Client: The target is a glyoxalase-related protein domain-containing protein from Enterobacteriaceae, possibly just one domain: MCNTPTPFLMARIAALSLTEHQNDILQAVDGFVVEDALNIRQLKLHARHTRNRLADAGIAVKLNHALELVSGAHGFRDWQAALAGLRERDGV

The starting nanobody, numbered sequentially along its chain, is: QVQLQESGGGLVQAGGSLRLSCAASGRTSNIYLMGWFRQAPGKEREFVAAVEVDDGSTYNADSVKGRFTISRDNAKNTVSLQMNSLKPEDTAVYYCAALRENPSTYRSDLYWGQGTQVTVSS

This is the structural model for those sequences.
């Protein structure tokens, strides 16, 4: 419910030059449910789901940009931070 | 951990200008984004503008684009919001926000100031 802080996601949206699609991106990101034990596989699935939702709305986004968007939605600065943080939490 | 102090709010007539400032103190070394949100009575807090600490890139909500300019003083850990061509619809409490990356978990923490009232009279 409150797992997508707007400032984190806004930073990613702006960095990718997608601000004109902000509301569609927020809706697309919000449609995926992840358990408390988020892992890299779930994050990648979330990115693909988000990209598919945006494509259904007529907005083409590269998969690597979708990874940046969902990383922000999960409270990470970017995809590299998410990889580092999820590997550290999982002991990898 | 991070304290944010806003200043510069007040009463101004429509068409006028105000400049808000926000000073950050505490554990500021890993702040990577600072910005402004606002909340009008009975409405949800909404994004206004933000600036990247590292490269100075700025972002504005569509509703304030061309009227508001965010800037940062690198030497003082201070962010400012220049608000021009103010409208009654801009009336709100304006909150400074900062995102700090936790170096141990790579998660980001969000910090808020106490808010400063901006009232635009017609």
């Amino acid at each position: 419910m409150c797992n997508t802080p707007t400032p984190f996601l806004m930073a990613r949206i702006a960095a990718l030059s997608l601000t004109e699609h902000q509301n569609d991106i927020l809706q697309a990101v919000d449609g995926f449910v992840v358990e408390d034990a988020l892992n890299i596989r779930q994050l990648k699935l979330h990115a693909r789901h988000t990209r598919n939702r945006l494509a259904d709305a007529g907005i083409a986004v590269k998969l690597n940009h979708a990874l940046e968007l969902v990383s922000g939605a999960h409270g990470f600065r970017d995809w590299q931070a998410a990889l580092a943080g999820l590997r550290e939490r999982d002991g990898v | 951990q991070v304290q944010l102090q806003e200043s510069g709010g007040g009463l101004v007539q429509a068409g006028g200008s105000l400049r808000l400032s926000c000073a950050a103190s505490g554990r500021t070394s890993n702040i990577y984004l600072m910005g402004w949100f606002r909340q009008a009575p009975g409405k949800e807090r909404e994004f206004v503008a933000a600036v990247e600490v590292d490269d100075g890139s700025t972002y504005n909500a569509d509703s304030v684009k061309g009227r508001f300019t965010i800037s940062r003083d690198n030497a003082k850990n201070t962010v400012s919001l220049q608000m021009n061509s103010l409208k009654p619809e801009d009336t709100a409490v304006y909150y400074c926000a900062a995102l700090r990356e936790n170096p141990s978990t790579y998660r980001s923490d969000l910090y808020w100031g106490q808010g400063t009232q901006v009232t635009v009279s017609s």

Where is the site?

Consultant: It spans the target's helical stretch from Pro7 to Ala15, the loop from Gly75 to Arg77, and a helical face bearing Ala81, Ala84 and Gly85. All structures and binding effects here are predictions; no binder has been made or assayed.

Client: What happens with serine in place of Asp54 in CDR2, plus glycine in place of Tyr106 in CDR3?

Consultant: The modelled interface deteriorates. Asp54 forms a salt bridge with the target's Arg77, while Tyr106 covers its Phe76, Ala81, Ala84, Gly85 and Glu88. With both gone, the variant cannot be placed reliably, and the substitutions share the blame.

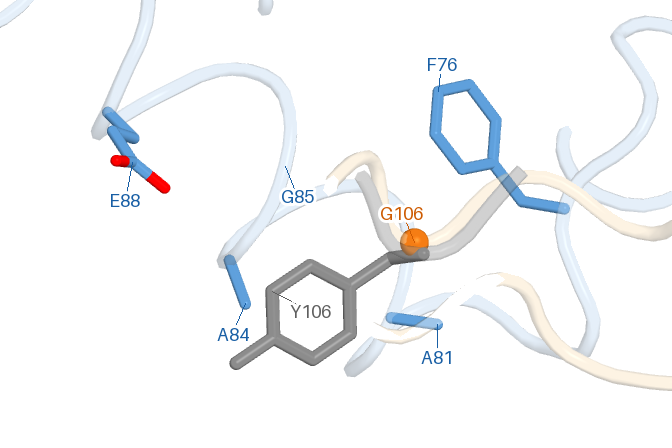
Glycine in place of Tyr106 near the target's Phe76, Ala81, Ala84 and Gly85, with the old side chain gray, the new residue orange and target residues blue. The close-ups each come from a single predicted structure, whose polar contacts are dashed; the discussion ignores those that don't recur across predictions.

Client: And glycine in place of Tyr106 alone?

Consultant: That is also predicted to diminish binding. Glycine only grazes the target's Phe76, Arg77 and Ala81, probably leaving the helical face uncovered. A new salt bridge from the binder's Glu101 to Arg77 does not compensate.

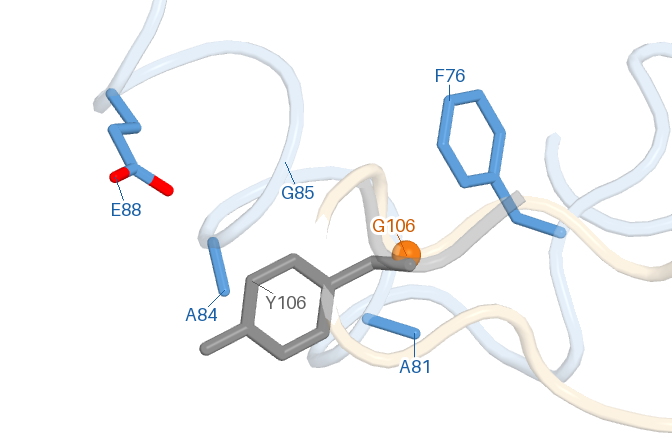
Glycine in place of Tyr106, with the target's Phe76, Ala81, Ala84, Gly85 and Glu88.

Client: What about phenylalanine in place of Leu110, in CDR3?

Consultant: Predicted binding holds level. The ring keeps leucine's contact with the target's Pro7 and also reaches Phe8, but to no apparent benefit. The starting design remains the template, the best so far on which variants are built.

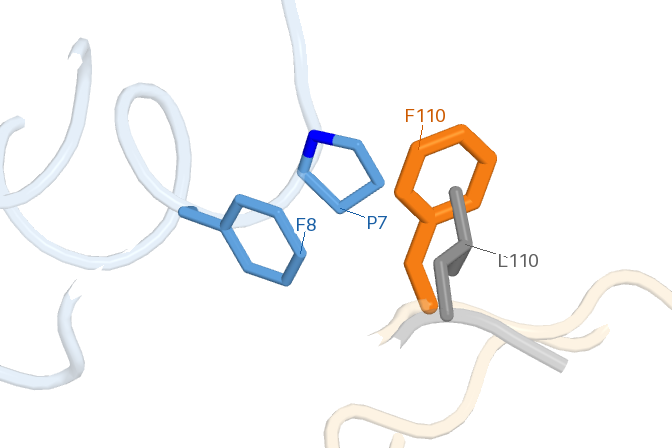
Phenylalanine in place of Leu110, beside the target's Pro7 and Phe8.

Client: How does glutamate in place of Tyr32, in CDR1, fare?

Consultant: The modelled interface deteriorates sharply, leaving no dependable docking arrangement. Tyrosine lies against the target's Arg77. An acid might seem a natural partner for arginine, but the broad aromatic surface apparently matters more.

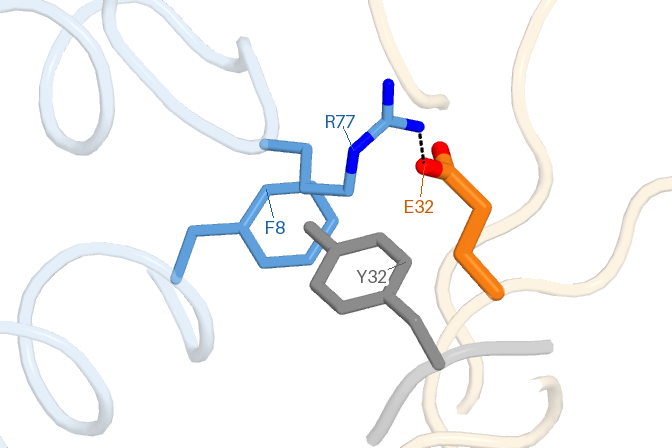
Glutamate in place of Tyr32, near the target's Phe8 and Arg77.

Client: Suppose we put valine in place of Ser108, in CDR3?

Consultant: The prediction hardly moves. Valine retains the backbone hydrogen bond to the target's Gly75 and trades contact with Phe8 for Gly75, Phe76 and Arg77. Elsewhere, the binder's Glu52 loses its salt bridge to the target's Arg12, so gains and losses may cancel.

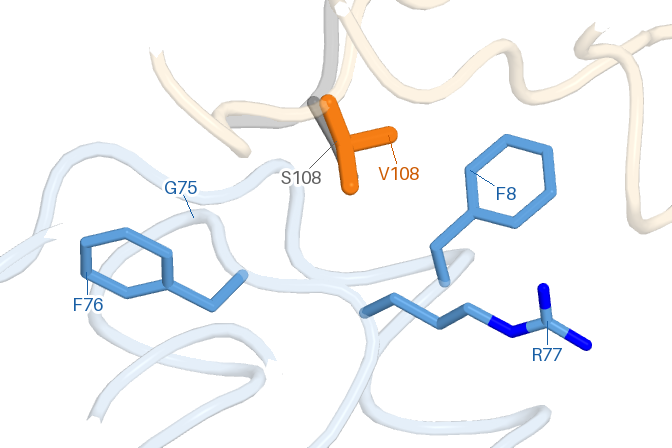
Valine in place of Ser108, among the target's Phe8, Gly75, Phe76 and Arg77.

Client: And isoleucine in place of Leu110?

Consultant: The modelled interface is essentially unchanged. Like phenylalanine, isoleucine meets the target's Phe8 as well as Pro7. Changing the hydrophobic shape here seems to achieve little.

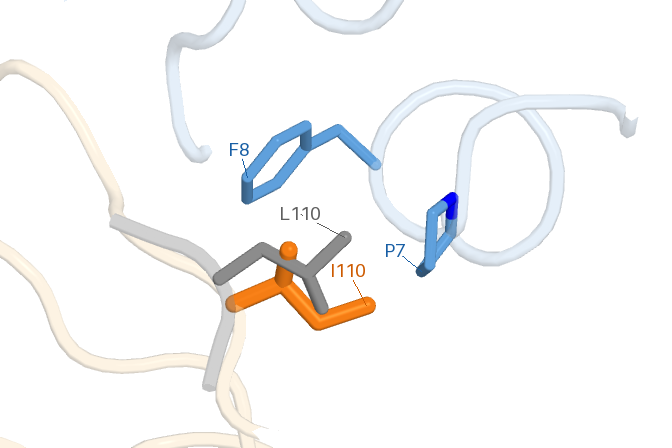
Isoleucine in place of Leu110, next to the target's Pro7 and Phe8.

Client: What does glycine in place of Ser108 do?

Consultant: It is predicted to boost binding, and this variant becomes the template. The backbone bond to the target's Gly75 survives, although contact with Phe8 goes and the binder's Tyr106 leaves the target's Phe76. Those losses don't explain the gain; perhaps glycine lets the loop settle more comfortably.

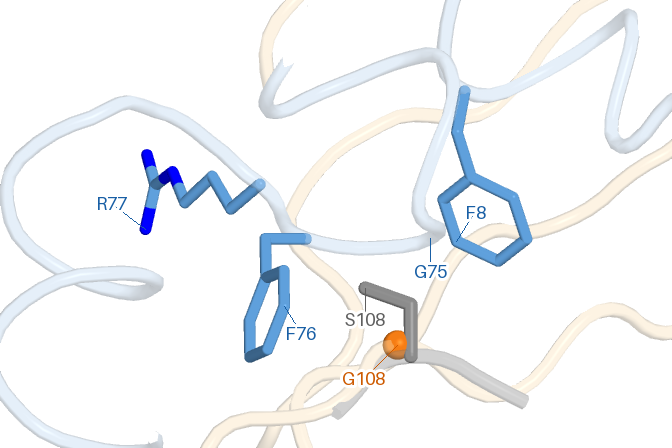
Glycine in place of Ser108, with the target's Phe8, Gly75, Phe76 and Arg77.

Client: How about tryptophan in place of Tyr32, with isoleucine in place of Arg107 in CDR3?

Consultant: Together they are expected to diminish binding. Tryptophan touches the target's Phe8 as well as Arg77. Isoleucine stays against the target's Phe76 but cannot make arginine's hydrogen bond to the His74 backbone, and the binder's Leu110 loses its contact with Phe8. Either substitution could be responsible.

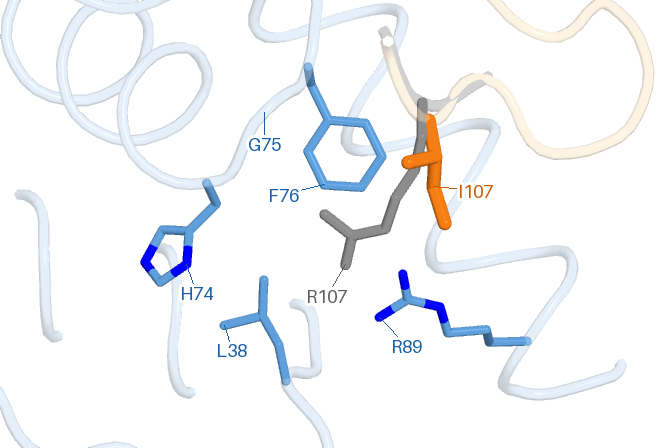
Isoleucine in place of Arg107, near the target's His74, Phe76 and Arg89.

Client: What if we put phenylalanine in place of Gly108?

Consultant: Predicted binding falls steeply, and no credible complex emerges. Glycine's backbone sits close enough to bond with the target's Gly75. That space accommodates serine or valine, but a ring is probably too bulky.

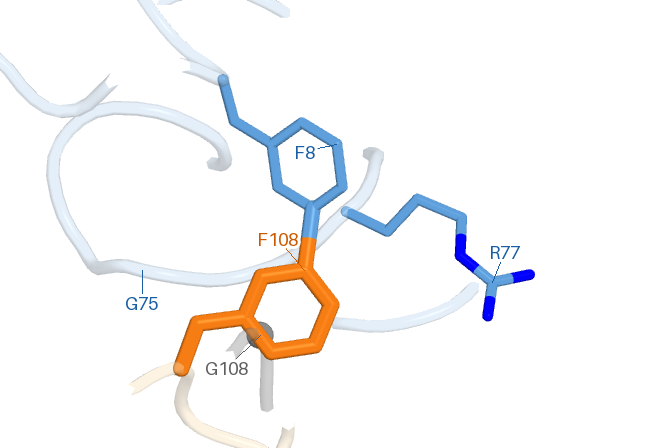
Phenylalanine in place of Gly108, by the target's Phe8, Gly75 and Arg77.

Client: And tryptophan in place of Glu101 with tyrosine in place of Arg107, both in CDR3?

Consultant: The modelled interface deteriorates badly. Glu101 skims the target's Arg77 and Ala81, whereas tryptophan finds no lasting partner. Tyrosine keeps the contact with the target's Phe76 but loses the bond to His74. That loss may contribute, though the two effects can't be separated.

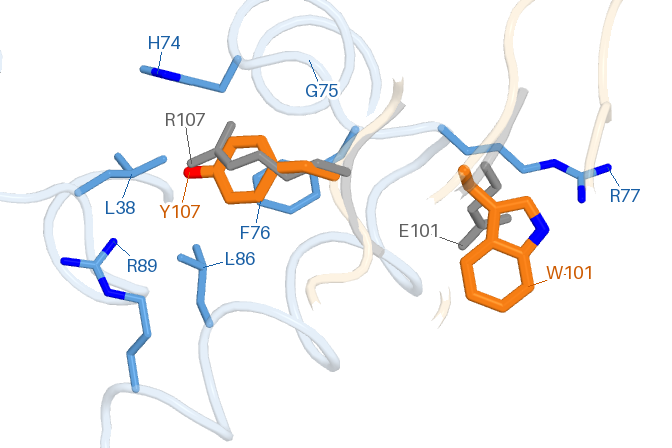
Tyrosine in place of Arg107 and tryptophan in place of Glu101, with the target's His74, Phe76, Arg77 and Arg89.

Client: What comes of glutamate in place of Asp54 and glutamine in place of Tyr106?

Consultant: The pair is predicted to diminish binding. The longer acid merely brushes the target's Arg77, which forms a salt bridge with the binder's Glu101 instead. Glutamine still covers the target's Ala81, Ala84 and Gly85, so the contacts single out no clear cause.

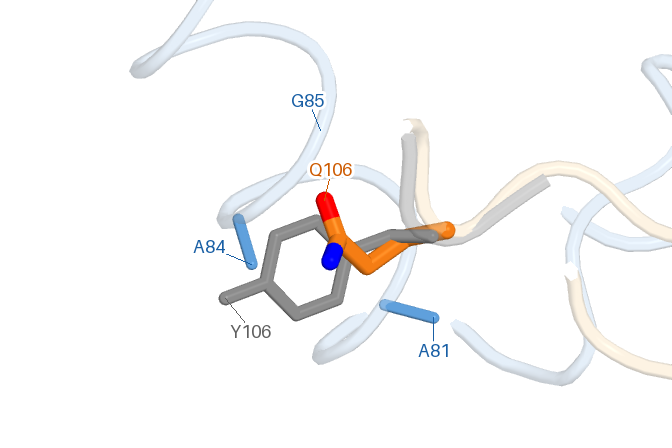
Glutamine in place of Tyr106, facing the target's Ala81, Ala84 and Gly85.

Client: What about lysine in place of Leu99, in CDR3?

Consultant: The modelled interface deteriorates severely, and the nanobody's position becomes uncertain. Leucine nestles against the target's Pro7 and Phe8. Burying a charged amine against those nonpolar rings is probably costly.

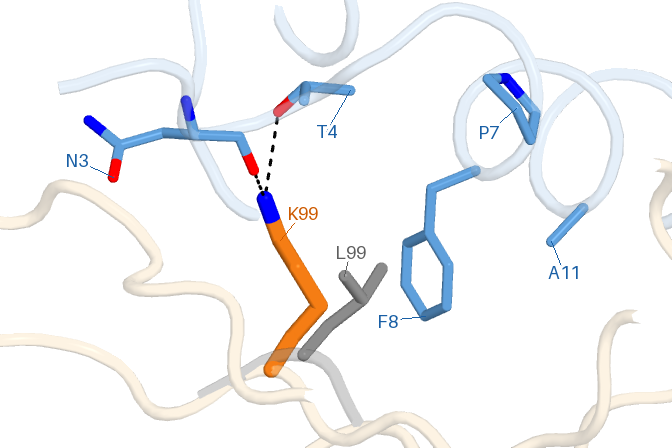
Lysine in place of Leu99, near the target's Pro7, Phe8 and Ala11.

Client: And serine in place of Asp54, now with glutamate in place of Asp109 in CDR3?

Consultant: The modelled interface improves, and both substitutions enter the template. Serine makes no persistent target contact, but the binder's Glu101 takes over the salt bridge to the target's Arg77. Glu109, like the aspartate, only skims the target's Phe8. Neither substitution can claim the gain alone, but Asp54 is dispensable in this setting.

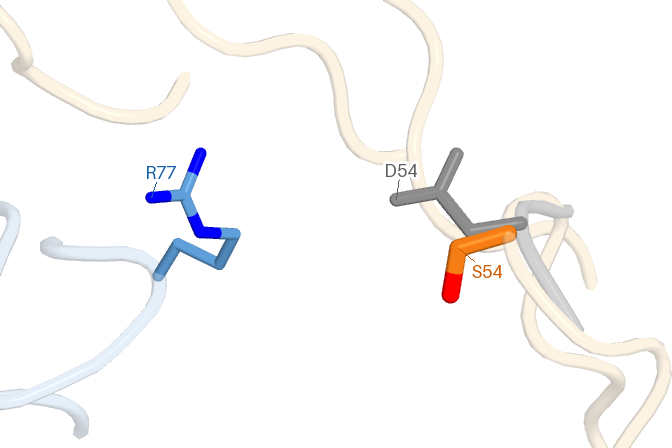
Serine in place of Asp54, with the target's Arg77.

Client: Does asparagine in place of Thr105, in CDR3, matter?

Consultant: Predicted binding stays about the same. Threonine has a glancing contact with the target's Gly85, and asparagine adds an equally faint one with Phe76. The position appears peripheral.

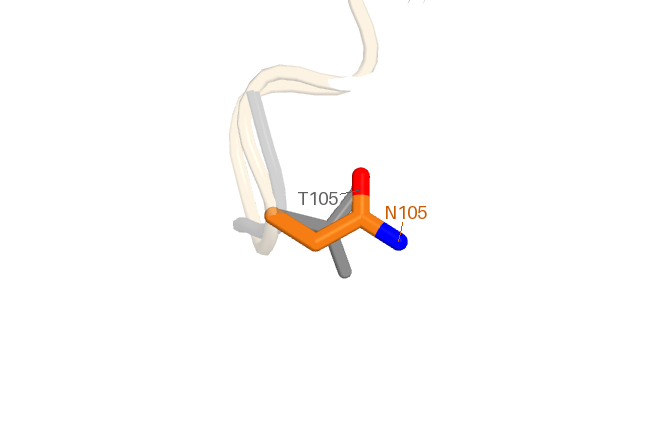
Asparagine in place of Thr105, with no target residue near enough to draw.

Client: What about arginine in place of Tyr106?

Consultant: It makes no real difference to the modelled interface. Arginine covers the target's Ala84 and Gly85, as tyrosine does, and adds Ala81. Its long chain can presumably stand in for the ring. The template keeps tyrosine.

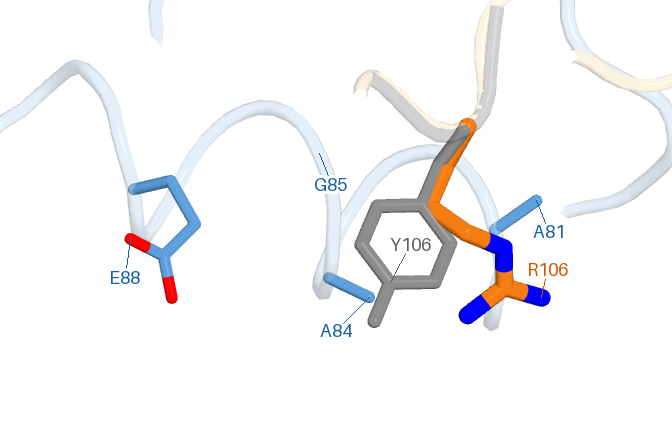
Arginine in place of Tyr106, with the target's Ala81, Ala84, Gly85 and Glu88.

Client: And aspartate in place of Leu110?

Consultant: This is predicted to boost binding, so it joins the template. Aspartate still lies against the target's Pro7 and Phe8, hardly obvious partners for an acid. In the binder's framework, Phe37 gains contact with the target's Met10 and Asp62 hydrogen-bonds to its Thr19, while the Glu101 salt bridge disappears. A shift in how the nanobody sits may explain the gain.

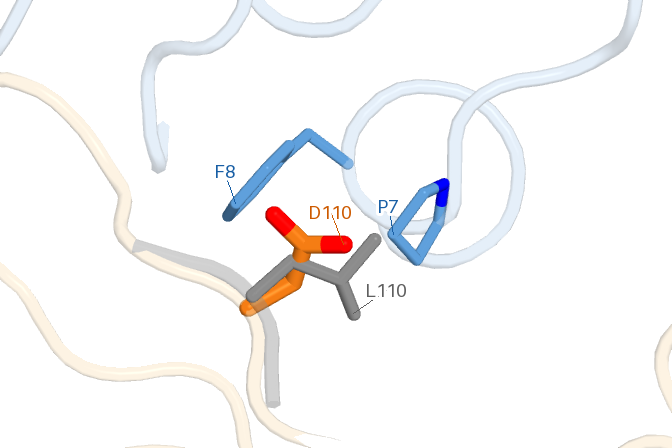
Aspartate in place of Leu110, beside the target's Pro7 and Phe8.

Client: Which design comes out best overall?

Consultant: The one carrying Ser54, Gly108, Glu109 and Asp110. Its interface is confidently modelled and its predicted binding is far better than the starting design's: QVQLQESGGGLVQAGGSLRLSCAASGRTSNIYLMGWFRQAPGKEREFVAAVEVSDGSTYNADSVKGRFTISRDNAKNTVSLQMNSLKPEDTAVYYCAALRENPSTYRGEDYWGQGTQVTVSS

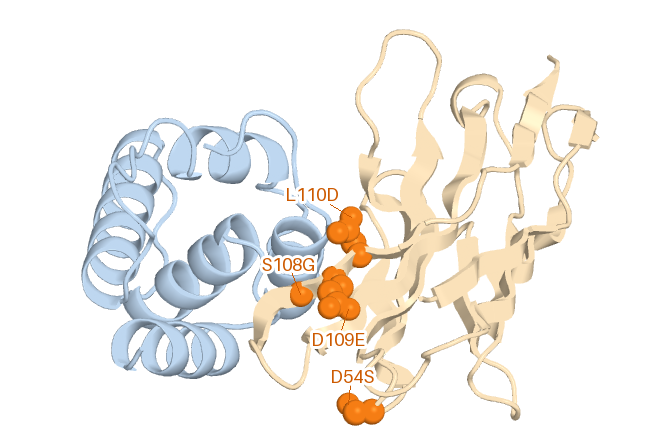
The final complex, target pale blue and binder pale orange, with side chains that differ from the start as orange spheres.

Client: So what does this target want from a binder?

Consultant: The predictions favor nonpolar cover for the target's stretch from Pro7 to Ala15, supplied by the binder's Leu99 and Tyr59 and its framework residues Phe37, Phe47 and Trp112. They favor an aromatic ring at binder position 32 against the target's Arg77, and glycine at 108, whose backbone bonds to the target's Gly75.

Binder position 106 does best with a large side chain, tyrosine or arginine, over the target's Ala84 and Gly85. At 110, aspartate outdoes leucine. Arg107 looks worth keeping against the target's Phe76, despite the like charge of the target's nearby Arg89, although its replacements appear only in paired substitutions.

The predictions argue against lysine at binder position 99, glutamate at 32, glycine at 106 and a bulky ring at 108. Salt bridges to the target's Arg77 seem optional, since the best design does without them.